# Substitutions in an antibody Fv directed at a peptidase C39-like protein

The surface covered by the antibody Fv consisted mostly of loops, bordered by strand and helix residues, and mixed charged with hydrophobic side chains. It belonged to a peptidase C39-like domain-containing protein from Phyllobacteriaceae.

Target sequence: MRLVKQLHRHLPDQGIYGDCARTVIACLLDLDPEDVPHAHRELAAGEQQEMHDAFLLDRGILRISIPVQIAEIEKALEWGAYYAKGMPYVLAGTSRTGVNHVVIAHGREIIWDPSLTDAGIIGPCDDGLYWFELLVRPL

Starting Fv: VH: EVQLVESGGGLVQPGGSLRLSCAASGFTFIYAFMHWVRQAPGKGLEWVASIKIITDETYYADSVKGRFTISADTSKNTAYLQMNSLRAEDTAVYYCARSWYVYGLEYWGQGTLVTVSS VL: DIQMTQSPSSLSASVGDRVTITCRASQSIYNFLAWYQQKPGKAPKLLIYSANRLRSGVPSRFSGSRSGTDFTLTISSLQPEDFATYYCQQDLSYPYTFGQGTKVEIK

Computed backbone of the complex, before any changes:
């Protein structure tokens, strides 16, 4: 696993769209961030997920995404620790800058935050849910 | 239980050197950020240096840059502050502190006194 | 560098009083702010992280709030163990910076 930072902060008022989602994929797959697709525009609902799912599938990788209705991040991390079975996993929520963001966790620990400000996750995403994600290779 | 224990403080002449140690236990050391914060007698808190253990990235206050070096030894769960070219204004209690994630400086040691005087 | 301007520098209060301490950042720091309590001869203790999040084990009489670049620590009913010095601190960018401190004393 590579430990790389985002190339772009999320500053849409300046035409700059944050790339945390592609950056965690790059970390988990040992890729350069530039090799993972990223849109430099506002995307329709689900469009980013579809783009990344297609990229991953082309490499024989599936992304399991599970919405989790838990208020407290510590309990979301306990849930992730139990179900990830020792694999690193992606946790999505709202950051200290107020945007939806993703980090990499292992067990109950946040092990990498791709944000340039170490913004972290302080609560659920704007849909009221944490998202727990695994990248897996089918047997 | 999280514990941080500083050691290595003492009296030193200007221009001298000291190495502070911060022995850590009760958490997964490699995922932590470790910090040194100092407090001159009767004064406020001043951040000195930080290290992101997992990447070995280091950061320094301008007042100590080039003179102090923060480091960590993951085999001993210990952070260090090597202080060279010490000045009278470096006299302070030096605290090590641990942050993880967004929680700020969640755990602090009890501090070690450094006195720089002729 | 981001400056943190804390006020007042000291205040006197009685047990049971509502106490407010303010901290202003020289630029936007979003929610990258923590509050610490320090008693004489002791290490600081974290009270509030991410502007308004209460650390586990800290009494609920403590709360934090943000309005733009202005941050407030509130003690709703001051207790004898709350007489201490309080510091704000930003952790958006290095160098991390603290406010100058607010000493809360017995009236």
């Amino acid at each position: 696993m590579r430990l790389v930072k985002q190339l772009h902060r999320h500053l849409p008022d300046q035409g700059i769209y944050g790339d945390c989602a592609r950056t965690v994929i790059a970390c988990l797959l040992d890729l350069d961030p530039e090799d993972v697709p990223h849109a430099h525009r506002e995307l329709a609902a689900g469009e980013q997920q579809e783009m990344h799912d297609a990229f991953l599938l082309d490499r024989g990788i599936l992304r399991i995404s599970i919405p989790v209705q838990i208020a407290e991040i510590e309990k979301a991390l306990e849930w992730g620790a139990y179900y990830a079975k020792g694999m690193p996993y992606v946790l999505a929520g709202t950051s200290r800058t107020g945007v939806n963001h993703v980090v990499i966790a292992h067990g109950r620990e946040i092990i990498w935050d791709p944000s340039l400000t170490d913004a972290g996750i302080i609560g659920p995403c704007d849909d009221g849910l944490y998202w727990f994600e695994l990248l897996v290779r089918p047997l | 239980e999280v514990q941080l224990v500083e050691s290595g403080g003492g009296l030193v002449q200007p221009g001298g050197s000291l190495r502070l140690s911060c022995a850590a236990s009760g958490f997964t050391f490699i995922y932590a950020f470790m910090h040194w914060v100092r407090q001159a007698p009767g004064k406020g808190l001043e951040w000195v240096a930080s290290i992101k253990i997992i990447t070995d990235e280091t950061y320094y206050a301008d007042s100590v840059k080039g003179r102090f070096t923060i480091s960590a030894d993951t085999s001993k769960n210990t952070a260090y502050l090597q202080m060279n070219s010490l000045r009278a204004e470096d006299t302070a209690v030096y605290y090590c502190a641990r942050s993880w994630y967004v929680y700020g400086l969640e755990y602090w040691g009890q501090g070690t006194l450094v006195t720089v005087s002729s | 560098d981001i400056q943190m301007t804390q006020s007042p520098s000291s205040l006197s209060a009685s047990v049971g009083d509502r106490v407010t301490i303010t901290c202003r950042a020289s630029q936007s720091i979003y929610n990258f702010l923590a509050w610490y309590q320090q008693k004489p001869g002791k290490a600081p203790k974290l009270l509030i992280y991410s502007a308004n999040r209460l650390r586990s084990g800290v009494p609920s009489r403590f709360s934090g709030s943000r309005s733009g670049t202005d941050f407030t620590l509130t003690i709703s009913s001051l207790q004898p163990e709350d007489f201490a010095t309080y510091y704000c601190q930003q952790d958006l960018s290095y160098p991390y910076t603290f406010g100058q401190g607010t000493k809360v004393e017995i009236k």

All structures and effects on binding came from computation rather than measurement. Residues were numbered sequentially along each chain, with those of the Fv marked heavy or light. Each candidate was compared with the parent sequence, the best design up to that point.

## Heavy CDR1, heavy CDR2 and the CDR3 loops

The first candidate combined heavy Y31H with light L92Y. Heavy Tyr31 had rested against target Glu109 and Ile111, and light Leu92 against target Thr117. The candidate was predicted to bind more tightly and became the parent sequence. Heavy His31 kept only the Ile111 contact, while light Tyr92 kept Thr117 and added a hydrogen bond to target Arg9. The longer reach of tyrosine may have helped, although this comparison did not separate the two substitutions.

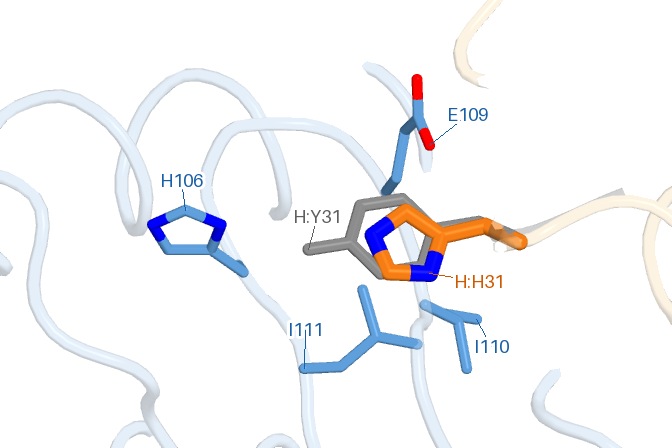
Heavy Y31H beside target Glu109 and Ile111, with the old side chain gray, the new one orange and target residues blue. Throughout, dashed lines are the polar contacts of just the one model drawn; the description keeps to bonds found in a majority of the models.

Heavy K52R replaced a lysine that formed a salt bridge with target Asp118 and lay near the like-charged target Lys5. Predicted binding was stronger, and the substitution was kept. Arginine had the same partners, so the contacts did not explain the gain, though its broad guanidinium group may have met the carboxylate more effectively.

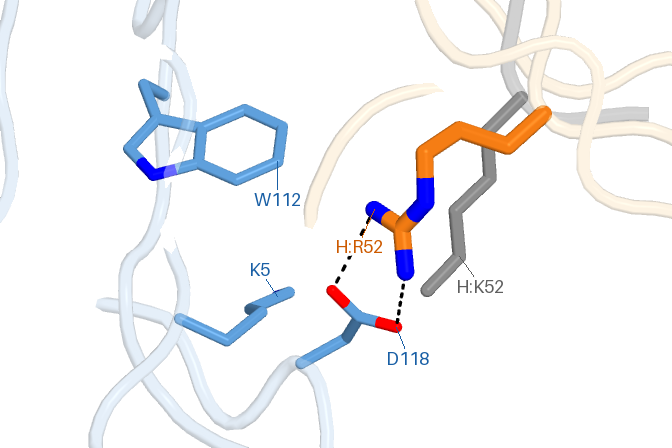
Heavy K52R with target Lys5, Trp112 and Asp118.

Heavy R52T, heavy V102D and light D91M were made together. Heavy Arg52 and light Asp91 had formed salt bridges with target Asp118 and Arg96, respectively, and heavy Val102 had touched target Arg96, Gly120 and Ile122. This candidate was a far poorer predicted binder and could not be placed reliably on the target. Removing both charge pairs while introducing a carboxylate beside an isoleucine was a plausible cause.

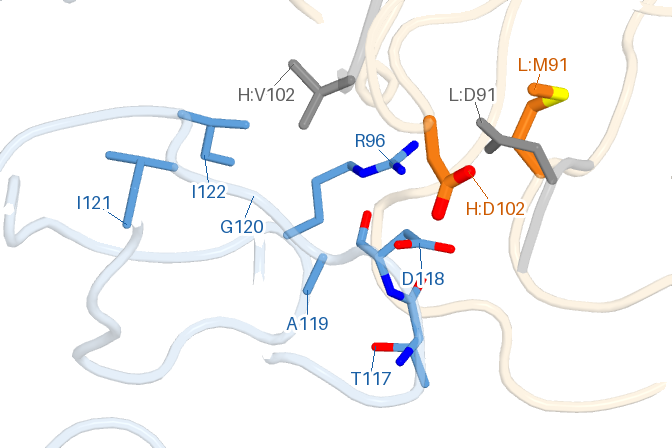
Heavy V102D and light D91M laid onto the parent pose, near target Arg96, Gly120 and Ile122.

The next candidate carried heavy I54L, light S50T and light Y92L, at positions that had touched target Leu3, Arg96, and Arg9 with Thr117, respectively. It was predicted to bind more weakly. Heavy Leu54 additionally reached target Trp112 and light Thr50 reached target Ile122, but the hydrogen bond to Arg9 disappeared, as did one from heavy Tyr101 to the target Ile121 backbone. The added packing apparently did not compensate for the other changes.

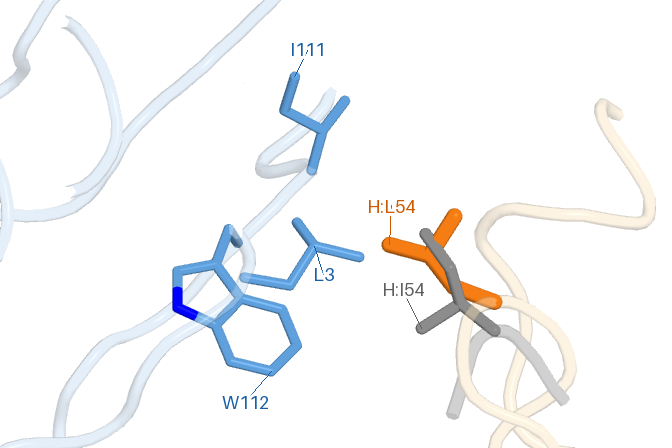
Heavy I54L with target Leu3, Ile111 and Trp112.

Heavy H31Y reverted the histidine lying against target Ile111. Predicted binding was essentially unchanged, and histidine stayed. Tyrosine regained target Glu109 to no evident benefit, suggesting that light L92Y had supplied the first candidate's gain.

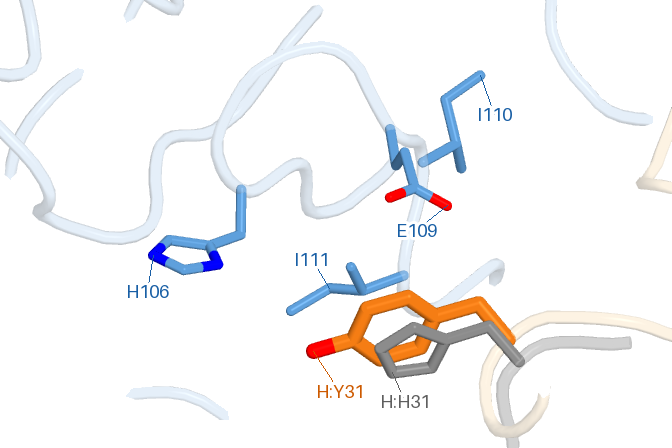
Heavy H31Y with target Glu109 and Ile111.

## The surroundings of target Arg96

Light Y30F, N31D and D91F altered a tyrosine against target Thr97, an asparagine hydrogen-bonded to the target Arg96 backbone, and the aspartate paired with that arginine. The combination was computed to be strongly unfavorable. Light Phe30 still met Thr97, and light Asp31 kept the backbone-to-backbone bond but lost the side-chain one. Light Phe91 only grazed Arg96, and heavy Tyr101 shifted away from target Ile121. The missing salt bridge was a likely contributor.

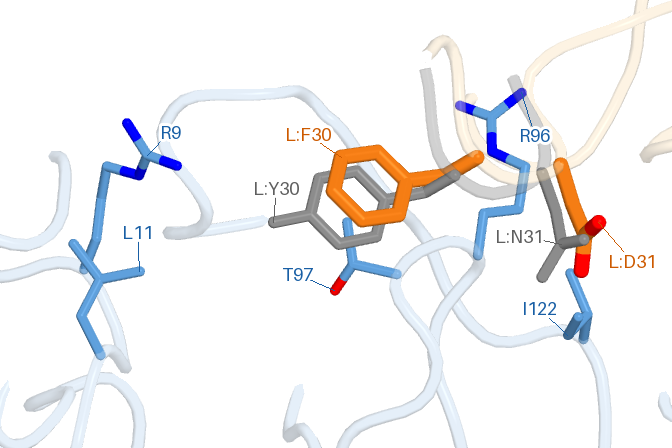
Light Y30F and N31D with target Arg96 and Thr97.

Heavy V102P changed the valine lying against target Arg96, Gly120 and Ile122. The candidate was a better predicted binder and was carried forward. Proline retained Arg96 and Ile122, and its backbone accepted a hydrogen bond from Arg96, while heavy Tyr101 traded target Ile121 for Asp113 and Asp118. The proline ring may have held heavy CDR3 in a suitable shape.

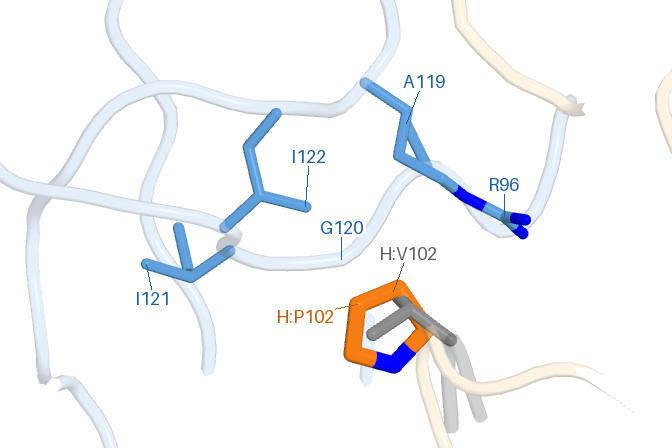
Heavy V102P with target Arg96, Gly120 and Ile122.

Light D91W, made alone, replaced the salt-bridge partner of target Arg96. Predicted binding was much weaker, and no dependable binding geometry emerged. Either the lost charge or the bulk of the indole could have been responsible.

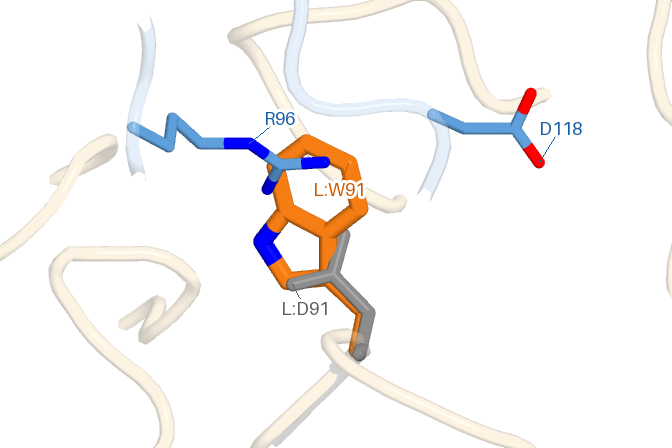
Light D91W superimposed on the parent pose, with target Arg96 and Asp118.

## Heavy CDR3 and the target's acidic residues

Heavy W100R and Y101I were combined with light N31A. Heavy Trp100 had hydrogen-bonded to the target Ile110 backbone, heavy Tyr101 had touched target Ile110, Asp113 and Asp118, and light Asn31 had bonded to the target Arg96 backbone. The set was computed to be favorable and entered the parent sequence. Heavy Arg100 lay against target Glu109, heavy Ile101 against Asp118 and heavy Tyr103 against Glu74, while light Ala31 preserved the backbone-to-backbone bond. Several hydrogen bonds were lost, so the contacts gave no clear explanation, although a positive charge near Glu109 may have helped.

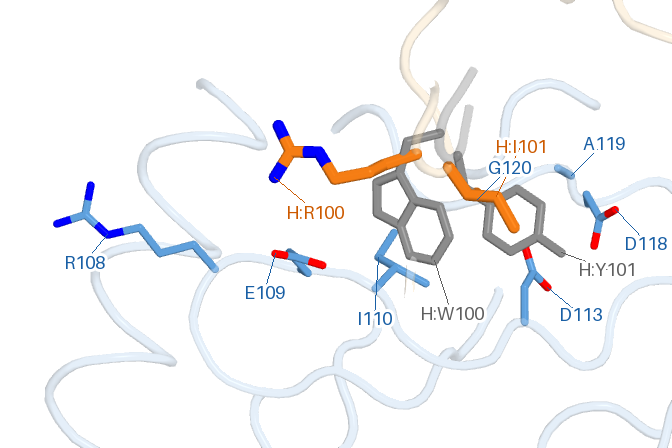
Heavy W100R and Y101I with target Glu109, Ile110 and Asp118.

Heavy R100N and Y103D replaced the residues touching target Glu109 and Glu74. This candidate was a poorer predicted binder. Heavy Asn100 scarcely reached Glu109, and heavy Asp103 had no persistent partner. Shorter side chains and a more negative loop probably suited these glutamates less well.

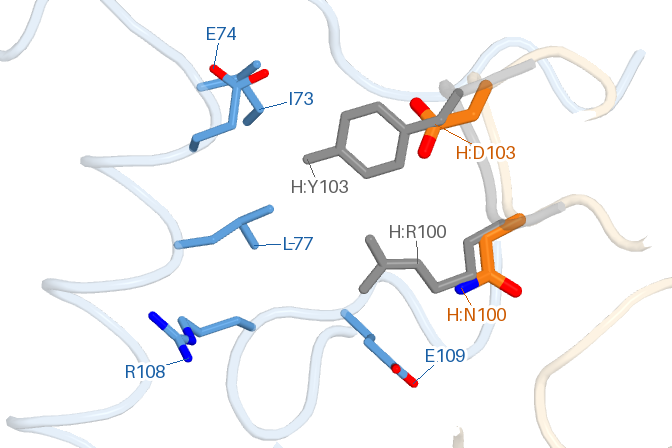
Heavy R100N and Y103D with target Glu74 and Glu109.

Heavy P102R and Y103N removed the proline against target Arg96 and Ile122 and the tyrosine against target Glu74. The candidate was predicted to bind far more weakly. Heavy Arg102 formed a salt bridge with Glu74 and a hydrogen bond to the target Ile121 backbone, but heavy Asn103 made no lasting contact and heavy Arg100 left target Glu109. Loop shape and aromatic packing may have mattered more than the new polar bonds.

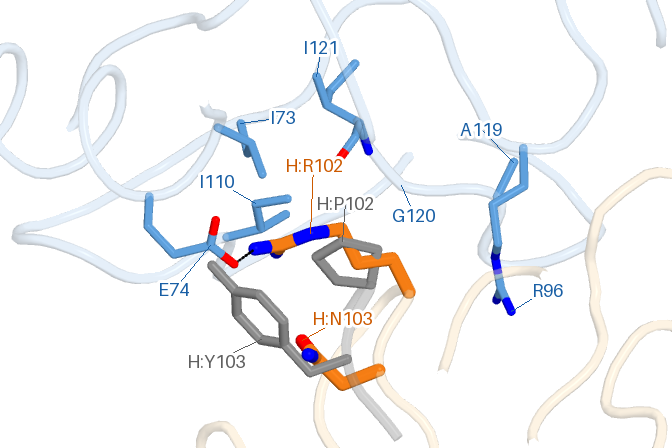
Heavy P102R and Y103N with target Ile73, Glu74, Arg96 and Ile121.

## Heavy CDR2 and the light-chain rim

Heavy R52T, light Y30W and light Y49R changed the partner of target Asp118, the tyrosine against target Thr97, and a framework tyrosine that brushed target Ile73 and Glu74. Predicted binding was much weaker. Light Trp30 kept Thr97, but neither heavy Thr52 nor light Arg49 engaged the target consistently. Loss of the Asp118 salt bridge was a likely factor, though it was not isolated.

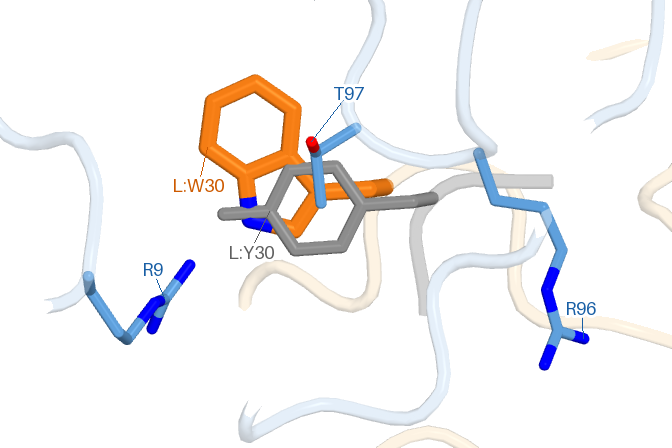
Light Y30W with target Arg9, Arg96 and Thr97.

Heavy I54S shortened the side chain against target Leu3. The substitution was computed to be neutral and was not adopted. Serine only skimmed target Leu3 and Trp112, but heavy Thr55 and Arg52, respectively, picked up those contacts and perhaps compensated.

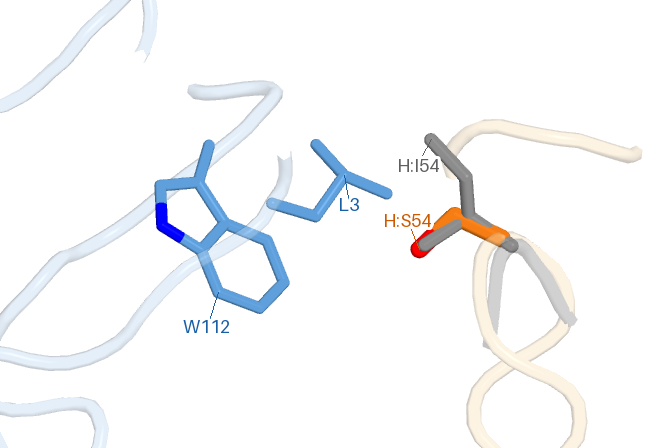
Heavy I54S with target Leu3 and Trp112.

Heavy T55I, light Y49T and light Y92R involved a threonine against target Trp112, the framework tyrosine near target Ile73 and Glu74, and a tyrosine against target Thr117. Together they were computed to be unfavorable. Heavy Ile55 added target Leu3, light Thr49 had no stable contact, and light Arg92 hydrogen-bonded to Thr117 but approached target Arg9. Repulsion between the arginines may have outweighed the additions.

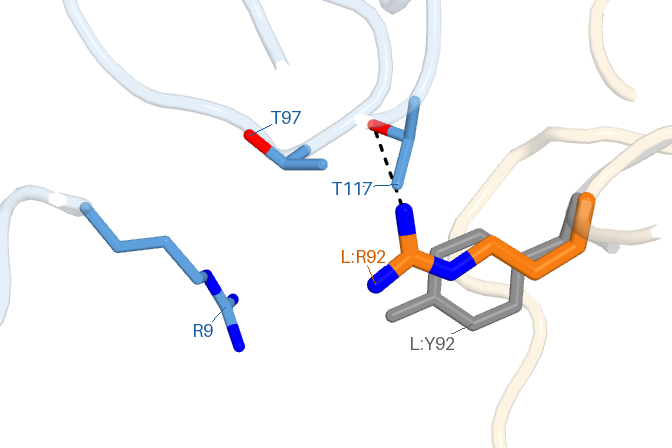
Light Y92R with target Arg9, Thr97 and Thr117.

Light F32Y added a hydroxyl to the ring seated among target Arg96, Thr97, Thr117 and Ala119. Predicted binding stayed about the same, and phenylalanine remained. Tyrosine kept the packing and gained hydrogen bonds to Thr117 and the Ala119 backbone, which perhaps only repaid the cost of stripping water from the hydroxyl.

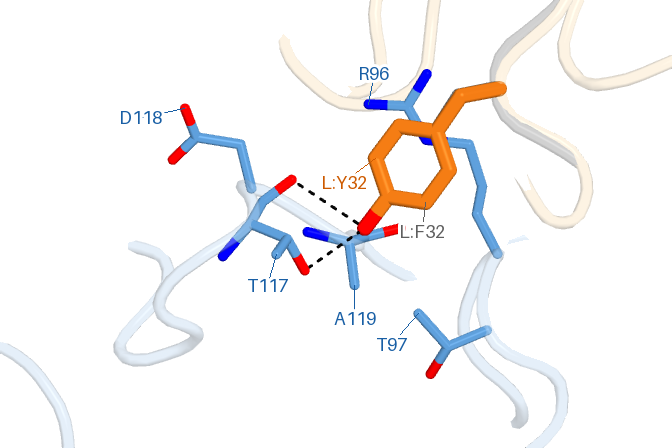
Light F32Y with target Arg96, Thr97, Thr117 and Ala119.

Heavy R52K reverted the arginine paired with target Asp118. The candidate was predicted to bind more weakly. Lysine still formed the salt bridge and still lay near target Lys5, again suggesting that arginine offered something beyond its charge.

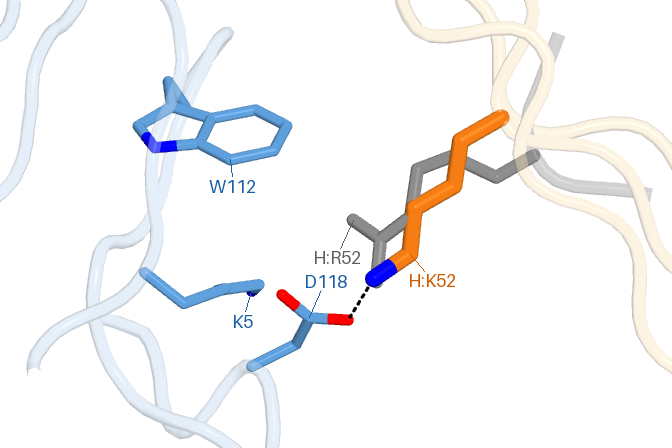
Heavy R52K with target Lys5, Trp112 and Asp118.

Light Y92F removed the hydroxyl from a tyrosine that, in this parent sequence, touched only target Thr117. The candidate was a comparable predicted binder, and tyrosine was retained. Phenylalanine made the same contact, implying that the ring mattered more than the hydroxyl.

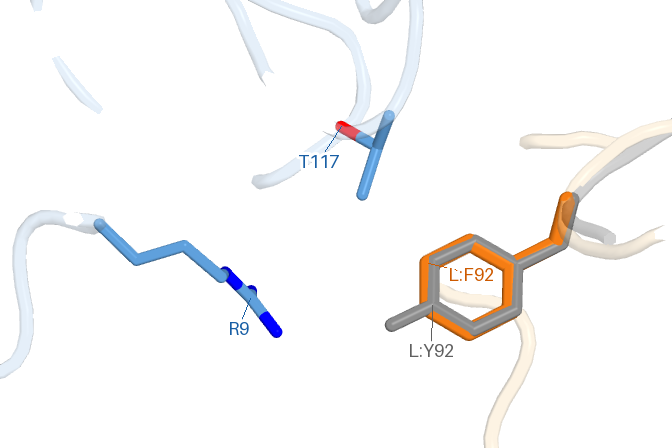
Light Y92F with target Arg9 and Thr117.

## The whole interface

The best design carried heavy Y31H, K52R, W100R, Y101I and V102P with light N31A and L92Y. It was predicted to bind far more tightly than the starting Fv, and its interface was modelled with confidence.

Final Fv: VH: EVQLVESGGGLVQPGGSLRLSCAASGFTFIHAFMHWVRQAPGKGLEWVASIRIITDETYYADSVKGRFTISADTSKNTAYLQMNSLRAEDTAVYYCARSRIPYGLEYWGQGTLVTVSS VL: DIQMTQSPSSLSASVGDRVTITCRASQSIYAFLAWYQQKPGKAPKLLIYSANRLRSGVPSRFSGSRSGTDFTLTISSLQPEDFATYYCQQDYSYPYTFGQGTKVEIK

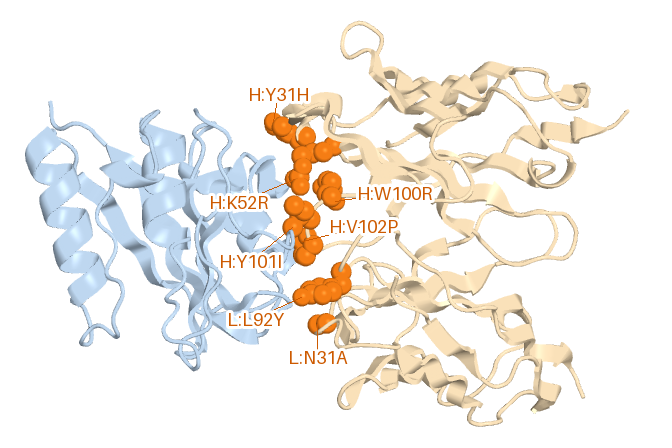
The final complex, with the target pale blue, the Fv pale orange and side chains that differ from the start as orange spheres.

The predictions favored two charge pairs: heavy Arg52, in preference to lysine, with target Asp118, and light Asp91 with target Arg96. They also favored proline at heavy 102 against target Arg96 and Ile122, and probably an aromatic ring at light 92 against target Thr117. Heavy Arg100, heavy Ile101 and light Ala31 were supported only as a group, and heavy Tyr103 only by candidates that replaced it alongside another residue. Heavy 31 accepted histidine or tyrosine, heavy 54 isoleucine or serine, and light 32 phenylalanine or tyrosine.

The predictions argued against removing either salt bridge and, less directly, against short polar residues at heavy 100 and 103 or a positive charge beside target Arg9. Additional hydrogen bonds alone did not ensure stronger predicted binding.